Designing a nanobody against a DUF6314 protein

The target is a DUF6314 domain-containing protein from Rhodobacterales.

Target sequence: MMLTAEDFLGDWQISREISDFRLKQTGTLEGRARFVQENGCVHYAEAGTLRFAGGAPLTAERRYLWTFTDGEVLVAYDDGAPFHSFAIAETVQATPHLCGEDMYHGTYLFGSFPDWEVLWSVKGPRKDYRSVTRYRRA

Starting nanobody, numbered sequentially along the chain: QVQLVESGGGLVRPGGSLRLSCAASGSDFDFDRMGWYRQAPGKQRELVARINLDGYIKYADSVKGRFTISRDNAKNAVYLQMNSLKPEDTAVYYCNAIFEDYFFGDYWGQGTQVTVSS

The two are predicted to dock like this:
Amino acid sequence: MMLTAEDFLGDWQISREISDFRLKQTGTLEGRARFVQENGCVHYAEAGTLRFAGGAPLTAERRYLWTFTDGEVLVAYDDGAPFHSFAIAETVQATPHLCGEDMYHGTYLFGSFPDWEVLWSVKGPRKDYRSVTRYRRA
Amino acid sequence: QVQLVESGGGLVRPGGSLRLSCAASGSDFDFDRMGWYRQAPGKQRELVARINLDGYIKYADSVKGRFTISRDNAKNAVYLQMNSLKPEDTAVYYCNAIFEDYFFGDYWGQGTQVTVSS
């Protein structure tokens, strides 16, 4: 499998399911994401509406920087702090990310590209949740 | 509801020091990023310093070596030690806290004035 920055550029419809075991709540996000290339870096931005059971809708946004290098993607927060990396493959586990005492494990599923998914499992003293984000071309 | 309360601003002579504090209340979660922004009259708000939960720190070039950011996660607090203050540091300083996991929360304090003047 070979995907490049070009394959991701543009607009995506996203759907996310969240299971938070520490707070004993579940939620969904419906929204959009966009990849824009600028000076050797791909800017990722997402926005949408997040709903937890029994709660009011919330605006949700996230921004990352993606850098494509020789079949690998380096993902950073929008201020440049490193987050994780992954190889381009049909199914790939991202490098684990330790944030304080919380451990982030991500998995990317590209086997049905341009439909693709990202799974996160996050555990630590103050976090215990999973999420699945599904991407479709807008 | 999340509320950020700043303290420690004031008037100081050039070369002096101030320590800003910001405490968060009303959250059941730790913030992924906490930091300080400032806005001088007629200028856009700019990042001064940010500290992430994983320990990553970023400073504006204009304050490197003079300002030190730190956080106390047990208290949901962030601090800015400002040394060797210059008239150019005069601004309203705003505390900012961001939750950025499965949802995005972007919270701001009301600001505290720092004035560096003879």
């Amino acid at each position: 499998m070979m995907l490049t920055a070009e394959d991701f550029l543009g607009d995506w419809q996203i759907s996310r399911e969240i299971s938070d075991f520490r707070l004993k709540q579940t939620g969904t996000l419906e929204g959009r994401a966009r990849f824009v290339q600028e000076n050797g870096c791909v800017h990722y931005a997402e926005a949408g509406t997040l709903r937890f059971a029994g709660g009011a809708p919330l605006t949700a946004e996230r921004r990352y920087l993606w850098t494509f290098t020789d079949g690998e993607v380096l993902v950073a927060y929008d201020d440049g702090a490193p987050f994780h990396s992954f190889a381009i493959a049909e199914t790939v586990q991202a490098t684990p990310h330790l944030c304080g005492e919380d451990m982030y494990h991500g998995t990317y599923l590209f086997g049905s590209f341009p439909d693709w998914e990202v799974l996160w499992s996050v555990k630590g003293p103050r976090k215990d949740y999973r999420s699945v984000t599904r991407y479709r071309r807008a | 509801q999340v509320q950020l309360v700043e303290s420690g601003g004031g008037l100081v002579r050039p070369g002096g020091s101030l320590r800003l504090s910001c405490a968060a209340s009303g959250s059941d979660f730790d913030f992924d990023r906490m930091g300080w922004y400032r806005q001088a009259p007629g200028k856009q708000r700019e990042l001064v310093a940010r500290i992430n939960l994983d320990g990553y720190i970023k400073y504006a070039d204009s304050v490197k070596g003079r300002f030190t950011i730190s956080r106390d996660n047990a208290k949901n607090a962030v601090y800015l030690q400002m040394n060797s203050l210059k008239p150019e540091d005069t601004a309203v300083y705003y505390c900012n806290a961001i939750f950025e996991d499965y949802f995005f929360g972007d919270y701001w304090g009301q600001g505290t004035q720092v004035t560096v003047s003879s």

Every structure here is a prediction, and every statement about binding is inferred from those structures without any measurement.

The first candidate combines D54M in CDR2 with Y102W and F104S in CDR3. It is disfavored by the calculation, and the starting sequence remains the template, the design on which further swaps are made. The swaps remove a charge, enlarge one aromatic side chain and replace another with a small polar one. Neither nanobody can be placed reliably on the target, so the decline cannot be traced to a contact or to any one swap.

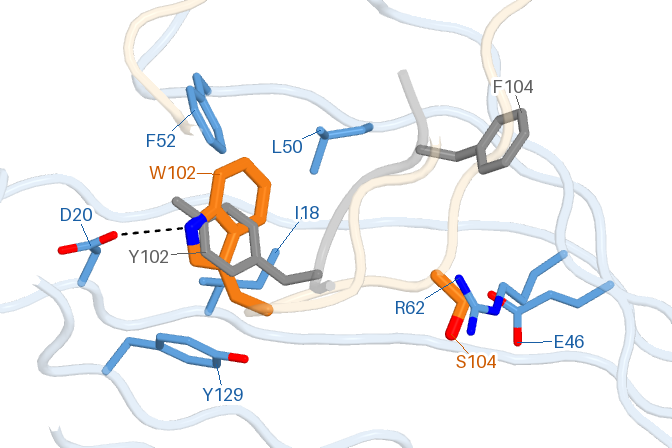
Close-up of Y102W and F104S with target residues including Ile18, Asp20, Phe52, Arg62 and Tyr129, showing old side chains in gray, new ones in orange and the target in blue. Only one of the repeated predictions is pictured each time, with dashes for its possible hydrogen bonds; only those that persist from model to model count as bonds in the text.

The second candidate carries L53F in CDR2 along with E100D and F103N in CDR3. Predicted affinity is essentially unchanged. One loop gains an aromatic ring, while the other loses a ring and has an acidic side chain shortened. The binding position is still uncertain, so the result says little about what these sites need, and the template stays as it is.

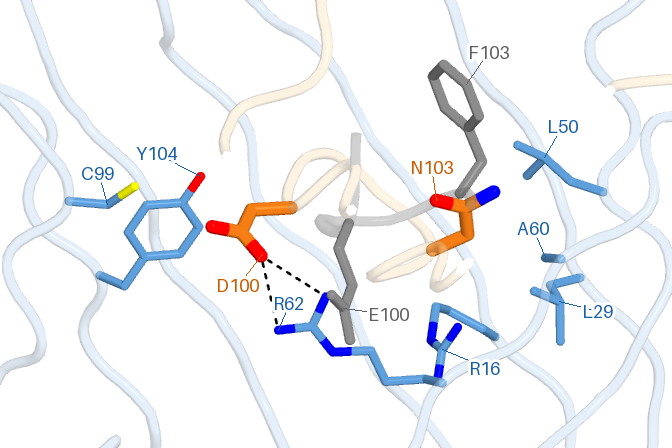
F103N and E100D, shown with target residues including Leu50, Ala60, Arg62 and Tyr104.

Next comes a single swap in CDR3, G105R. Predicted affinity increases sharply, and this candidate becomes the template. The nanobody now takes up a defined position on the target, yet its Arg105 makes no lasting contact there, so direct interactions do not explain the gain. Glycine allows a backbone unusual freedom, and replacing it may restrict the loop to shapes that present the neighboring residues well.

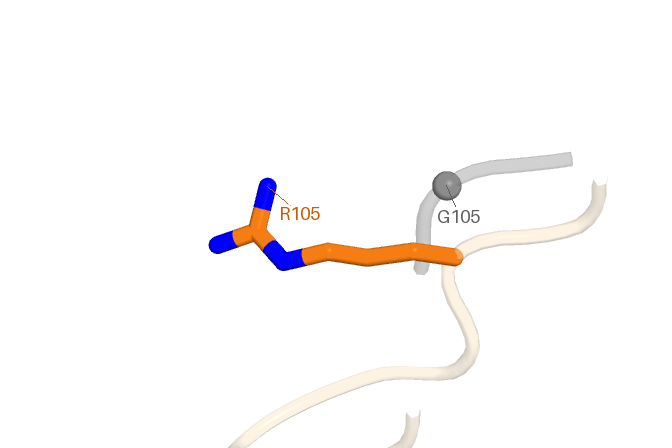
Close-up of G105R, with no target residue near enough to be drawn.

The fourth candidate makes the swap D32N in CDR1, together with F104Y and R105K in CDR3. The calculation strongly disfavors it. In the template, the nanobody's Asp32 lies against target Cys99 and forms salt bridges with target Arg126 and Lys127. Neutral Asn32 cannot form these bridges and only grazes the surface. The nanobody's Phe104 makes a backbone-to-backbone hydrogen bond with target Glu61 and rests against target Arg62, Arg63, Tyr64 and Tyr77, whereas its tyrosine replacement merely brushes target Thr59 and Glu61. Lys105, like the arginine, has no persistent partner.

Other contacts shift as well. The nanobody's Phe99 leaves target Arg126 and Lys127, and its Asp30 trades a backbone hydrogen bond to Arg126 for a salt bridge. Losing the charge at position 32 is a plausible cause of the decline, but the swaps are not tested separately. None is retained.

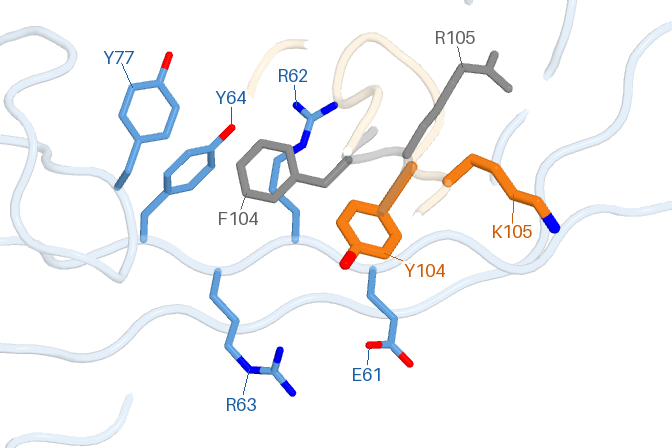
F104Y and R105K, shown with target Glu61, Arg62, Arg63, Tyr64 and Tyr77.

With R50F in CDR2, predicted affinity decreases. The template's Arg50 forms salt bridges with Asp78 and Asp79, adjacent acidic residues in a target loop. Phenylalanine still touches Asp79 but has no charge to offer it. The nanobody's Arg33 gains a salt bridge to Asp79, and its Lys58 a hydrogen bond to that residue's backbone, but these apparently do not make up the loss. Arg50 stays.

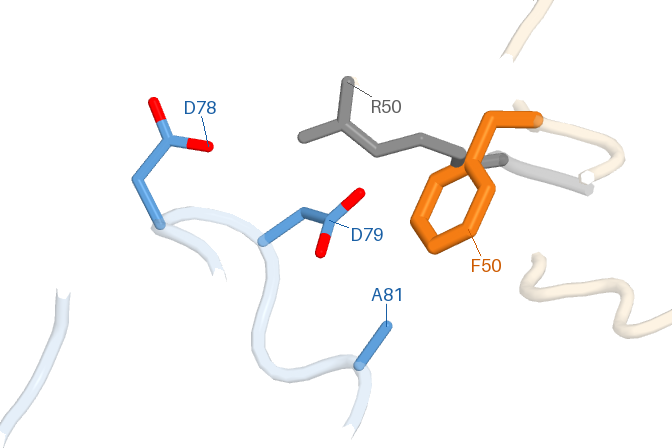
R50F beside target Asp78, Asp79 and Ala81.

The sixth candidate reverses a charge in CDR1 with R33E. A large decrease in predicted affinity follows. The nanobody's Arg33 lies along target Tyr77 and forms a salt bridge with target Asp78. Glutamate loses both interactions and brings a negative charge close to target Asp79. Repulsion in place of attraction probably accounts for the size of the drop, despite small gains by CDR2. The template keeps Arg33, and this result and the previous one suggest that the acidic loop needs positive partners.

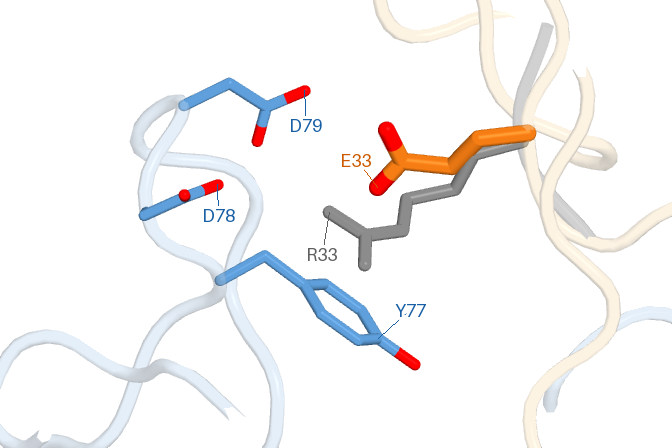
R33E beside target Tyr77, Asp78 and Asp79.

The swap F104T in CDR3 is favored by the calculation and enters the template. Threonine preserves the backbone-to-backbone hydrogen bond with target Glu61, while giving up the ring's contacts with target Arg62, Arg63, Tyr64 and Tyr77. Elsewhere, the nanobody's Glu100 loses a hydrogen bond to target Tyr77, but its Arg33 and Lys58 engage target Asp79, and its Tyr56 settles against target Gly80.

Glu61 lies in a strand, and threonine, being branched at its beta carbon, suits the extended backbone that pairs with strands. The smaller side chain may also let the nanobody sit closer to the acidic loop. Either way, a residue with many contacts is not necessarily the best one for its position.

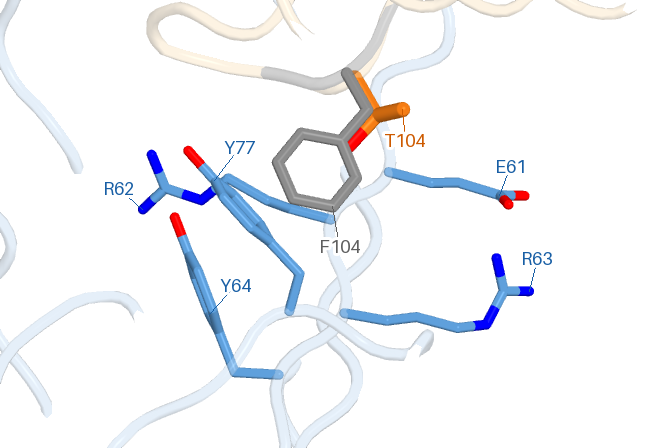
F104T with target Glu61, Arg62, Arg63, Tyr64 and Tyr77.

The eighth candidate changes the preceding CDR3 residue with F103D. Predicted affinity decreases, and the swap is dropped. The nanobody's Phe103 covers target Leu50 and Ala60, both nonpolar. Aspartate keeps the Ala60 contact and adds a hydrogen bond to the backbone of target Glu61, but it no longer reaches Leu50. The nanobody's Asp101 also loses a backbone hydrogen bond to target Tyr129. A new polar bond seems poor compensation for uncovering a hydrophobic patch and placing a charge beside it.

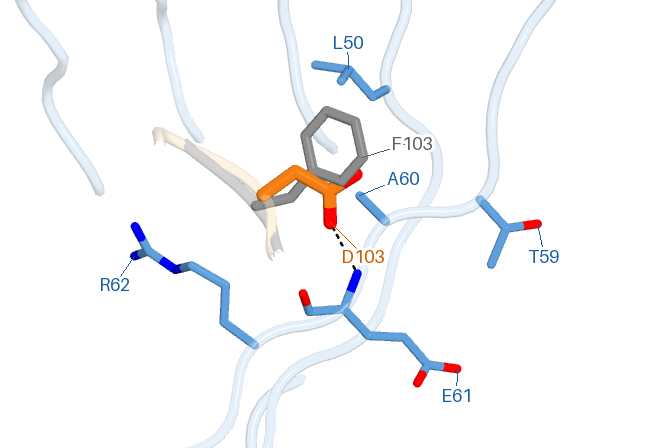
F103D with target Leu50, Thr59, Ala60, Glu61 and Arg62.

The ninth candidate has a swap in each loop: D30T in CDR1, D54N in CDR2 and E100D in CDR3. Predicted affinity increases, and all three pass into the template. The nanobody's Thr30 keeps the backbone hydrogen bond that aspartate made to target Arg126. Its Asp100 likewise keeps backbone hydrogen bonds to target Tyr104 and Lys127, though the shorter side chain no longer touches target Tyr77.

The clearest change is at nanobody position 54. Aspartate rested against target His97 and Cys99, whereas asparagine hydrogen-bonds to the backbone of target Leu98 and Gly100. An amide can both donate and accept hydrogen bonds, which suits exposed backbone. The nanobody's Arg50 also gains a salt bridge to target Asp78, while its Lys58 lets go of target Asp79. The credit cannot be assigned to any single swap.

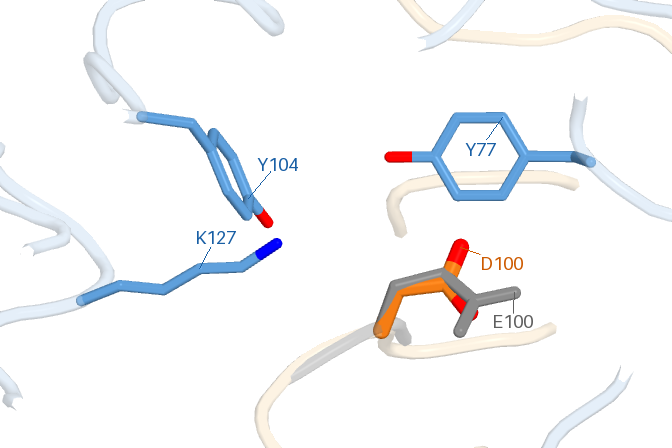
E100D with target Tyr77, Tyr104 and Lys127.

The next candidate carries Y56M in CDR2. It is heavily disfavored by the calculation and is set aside. The nanobody's Tyr56 lies across target Gly80, Ala81 and Pro82 and hydrogen-bonds to the backbone of Gly80. Methionine retains the contacts with Ala81 and Pro82 but loses Gly80 altogether. Hydrophobic bulk alone therefore appears insufficient on this loop.

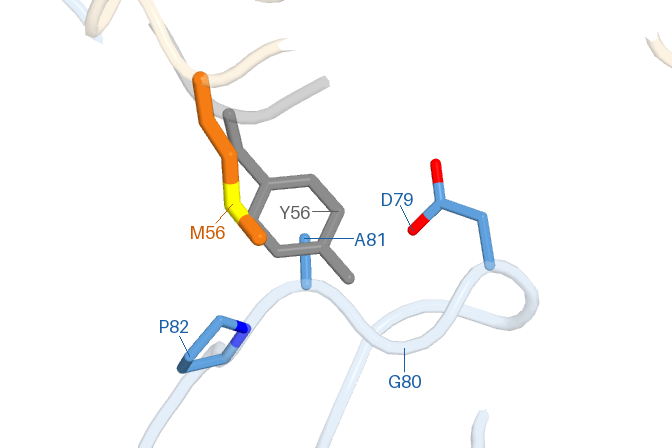
Y56M with target Asp79, Gly80, Ala81 and Pro82.

Another swap at the same position, Y56S, lowers predicted affinity steeply. Serine has a hydroxyl group, but it is short and makes no sustained contact with the target. The nanobody also loses the salt bridge from its Arg33 to target Asp79 and the hydrogen bond from its Asn54 to target Gly100. The methionine and serine results together suggest that tyrosine serves by combining a flat ring with a hydroxyl held far from the backbone. Tyr56 remains in the template.

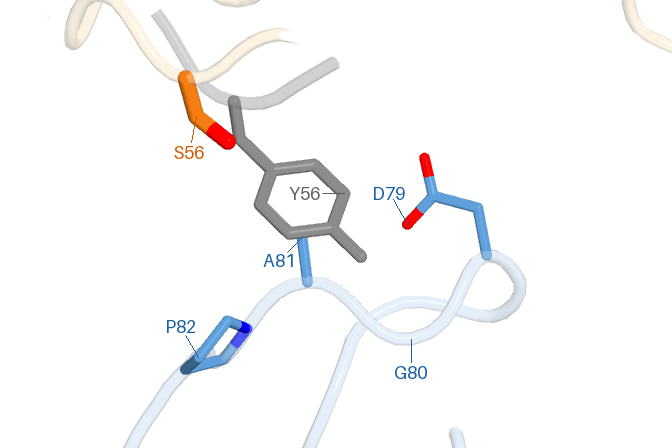
Y56S with target Asp79, Gly80, Ala81 and Pro82.

The twelfth candidate combines T30D in CDR1, N54M in CDR2 and F99N in CDR3. The calculation disfavors it by a wide margin. The restored Asp30 forms a salt bridge with target Arg126 but sits near target Asp102, a like charge. Met54 touches target Leu98 without the backbone hydrogen bonds that asparagine made. The nanobody's Phe99 lay against target Arg126 and Lys127, whose long side chains offer a ring some nonpolar surface, and Asn99 holds on to neither.

New salt bridges join the nanobody's Asp28 and Asp101 to target Arg22 and Lys127, respectively, while those from its Asp32 to target Arg126 and from its Arg50 to target Asp78 disappear. With so much rearranged, no single swap can be blamed, and the template is unchanged.

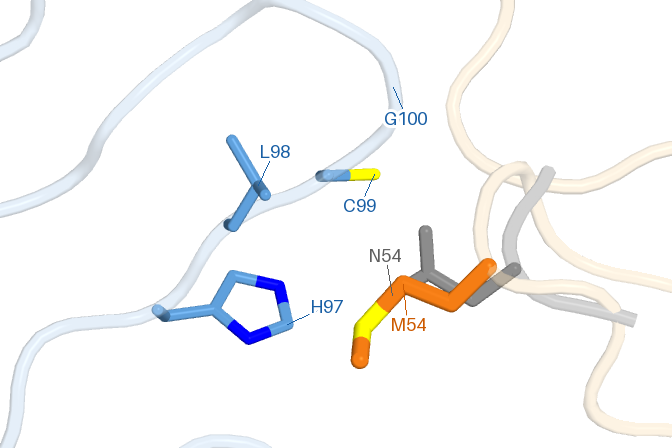
N54M with target His97, Leu98, Cys99 and Gly100.

With D100T in CDR3, predicted affinity decreases markedly. The nanobody's Asp100 makes backbone hydrogen bonds to target Tyr104 and Lys127. Threonine keeps only the bond to Lys127 and leans against target Arg62. The neighboring nanobody residue, Asp101, gains a backbone bond to Arg62 but comes close to the like charge of target Asp20, and the nanobody's Arg50 loses its bridge to target Asp78. Both glutamate and aspartate support the bond to Tyr104, so a neutral, beta-branched residue may alter how the loop sits. Asp100 is kept.

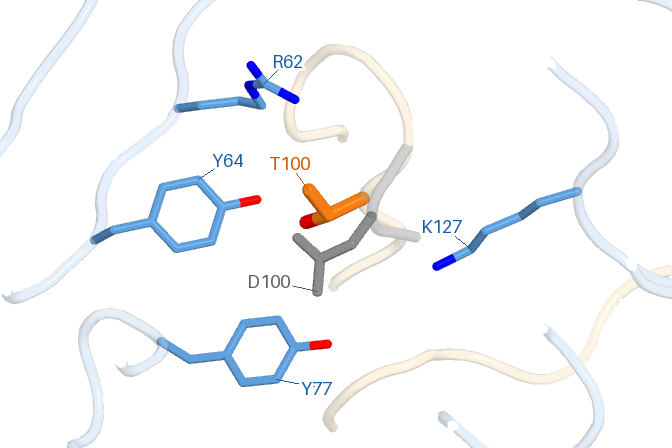
D100T with target Arg62, Tyr64, Tyr77 and Lys127.

The adjacent CDR3 swap, D101V, leaves predicted affinity about where it was. The nanobody's Asp101 rests against target Tyr129, and valine does the same while also touching target Lys127. Its Tyr56 gains a hydrogen bond to the backbone of target Asp79, but its Arg33 loses a salt bridge to that residue and its Tyr102 loses a backbone bond to target Arg16. Gains and losses seem to cancel, and the charge at position 101 looks dispensable. The template retains aspartate.

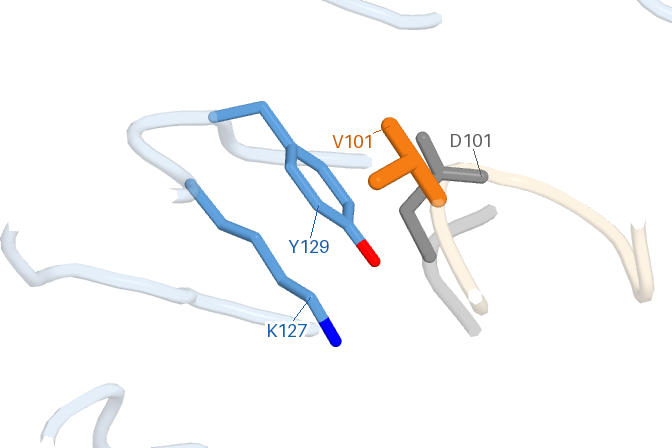
D101V with target Lys127 and Tyr129.

The fifteenth candidate carries N54E in CDR2. This swap is disfavored by the calculation and is not adopted. Glutamate touches target Cys99 and keeps a hydrogen bond to the backbone of target Gly100, but the bond to Leu98 is gone, as is the bridge from the nanobody's Arg33 to target Asp79. A carboxylate is a poor hydrogen-bond donor, and the longer side chain may fit less neatly. Of the residues seen here in a defined complex, only asparagine bonds to both backbone sites.

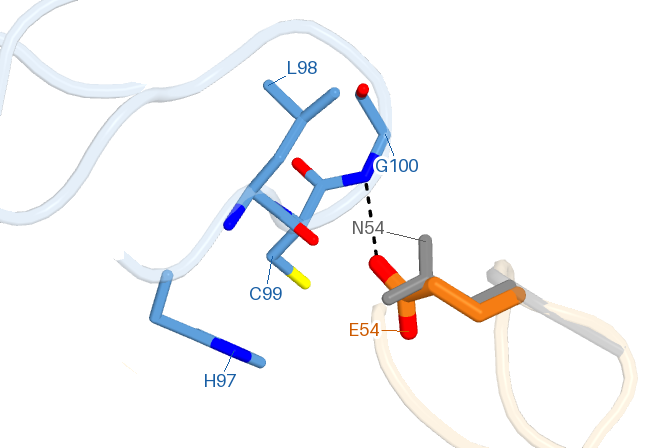
N54E with target His97, Leu98, Cys99 and Gly100.

The best design overall is the ninth candidate, which differs from the start by D30T, D54N, E100D, F104T and G105R. Its predicted affinity is far higher than that of the starting nanobody, and its interface is modelled with confidence.

Final sequence: QVQLVESGGGLVRPGGSLRLSCAASGSDFTFDRMGWYRQAPGKQRELVARINLNGYIKYADSVKGRFTISRDNAKNAVYLQMNSLKPEDTAVYYCNAIFDDYFTRDYWGQGTQVTVSS

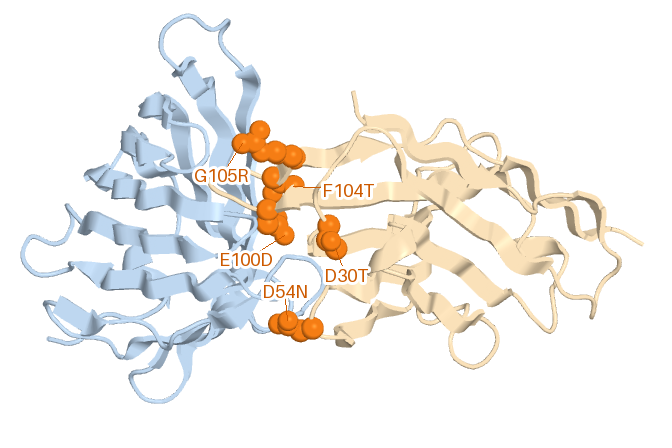
The whole final complex, with the target in pale blue, the nanobody in pale orange and the side chains that differ from the start as orange spheres.

For this target, the predictions favor matching charges on two patches. The nanobody's Arg33 and Arg50 meet target Asp78 and Asp79, while its Asp32 meets target Arg126 and Lys127, with its Phe99 lying alongside. Aromatic side chains are preferred at nanobody position 56, where tyrosine covers target Gly80 to Pro82, and at position 103, where phenylalanine covers target Leu50 and Ala60. The nanobody's Tyr102 lies against target Ile18, Asp20, Phe52 and Tyr129, and its Leu53 against target Cys99 and Gly100, although neither is tested alone.

The predictions also favor residues that support hydrogen bonds involving backbone: on the nanobody, asparagine at 54, an acidic residue at 100 and threonine at 104. Arginine is preferred to glycine at 105 despite making no steady contact, and position 101 accepts either aspartate or valine. The changes to avoid, by these calculations, are removing or reversing the positive charges facing the acidic loop, replacing Tyr56 with a flexible or small side chain, and putting an acid at 54 or 103 or threonine at 100.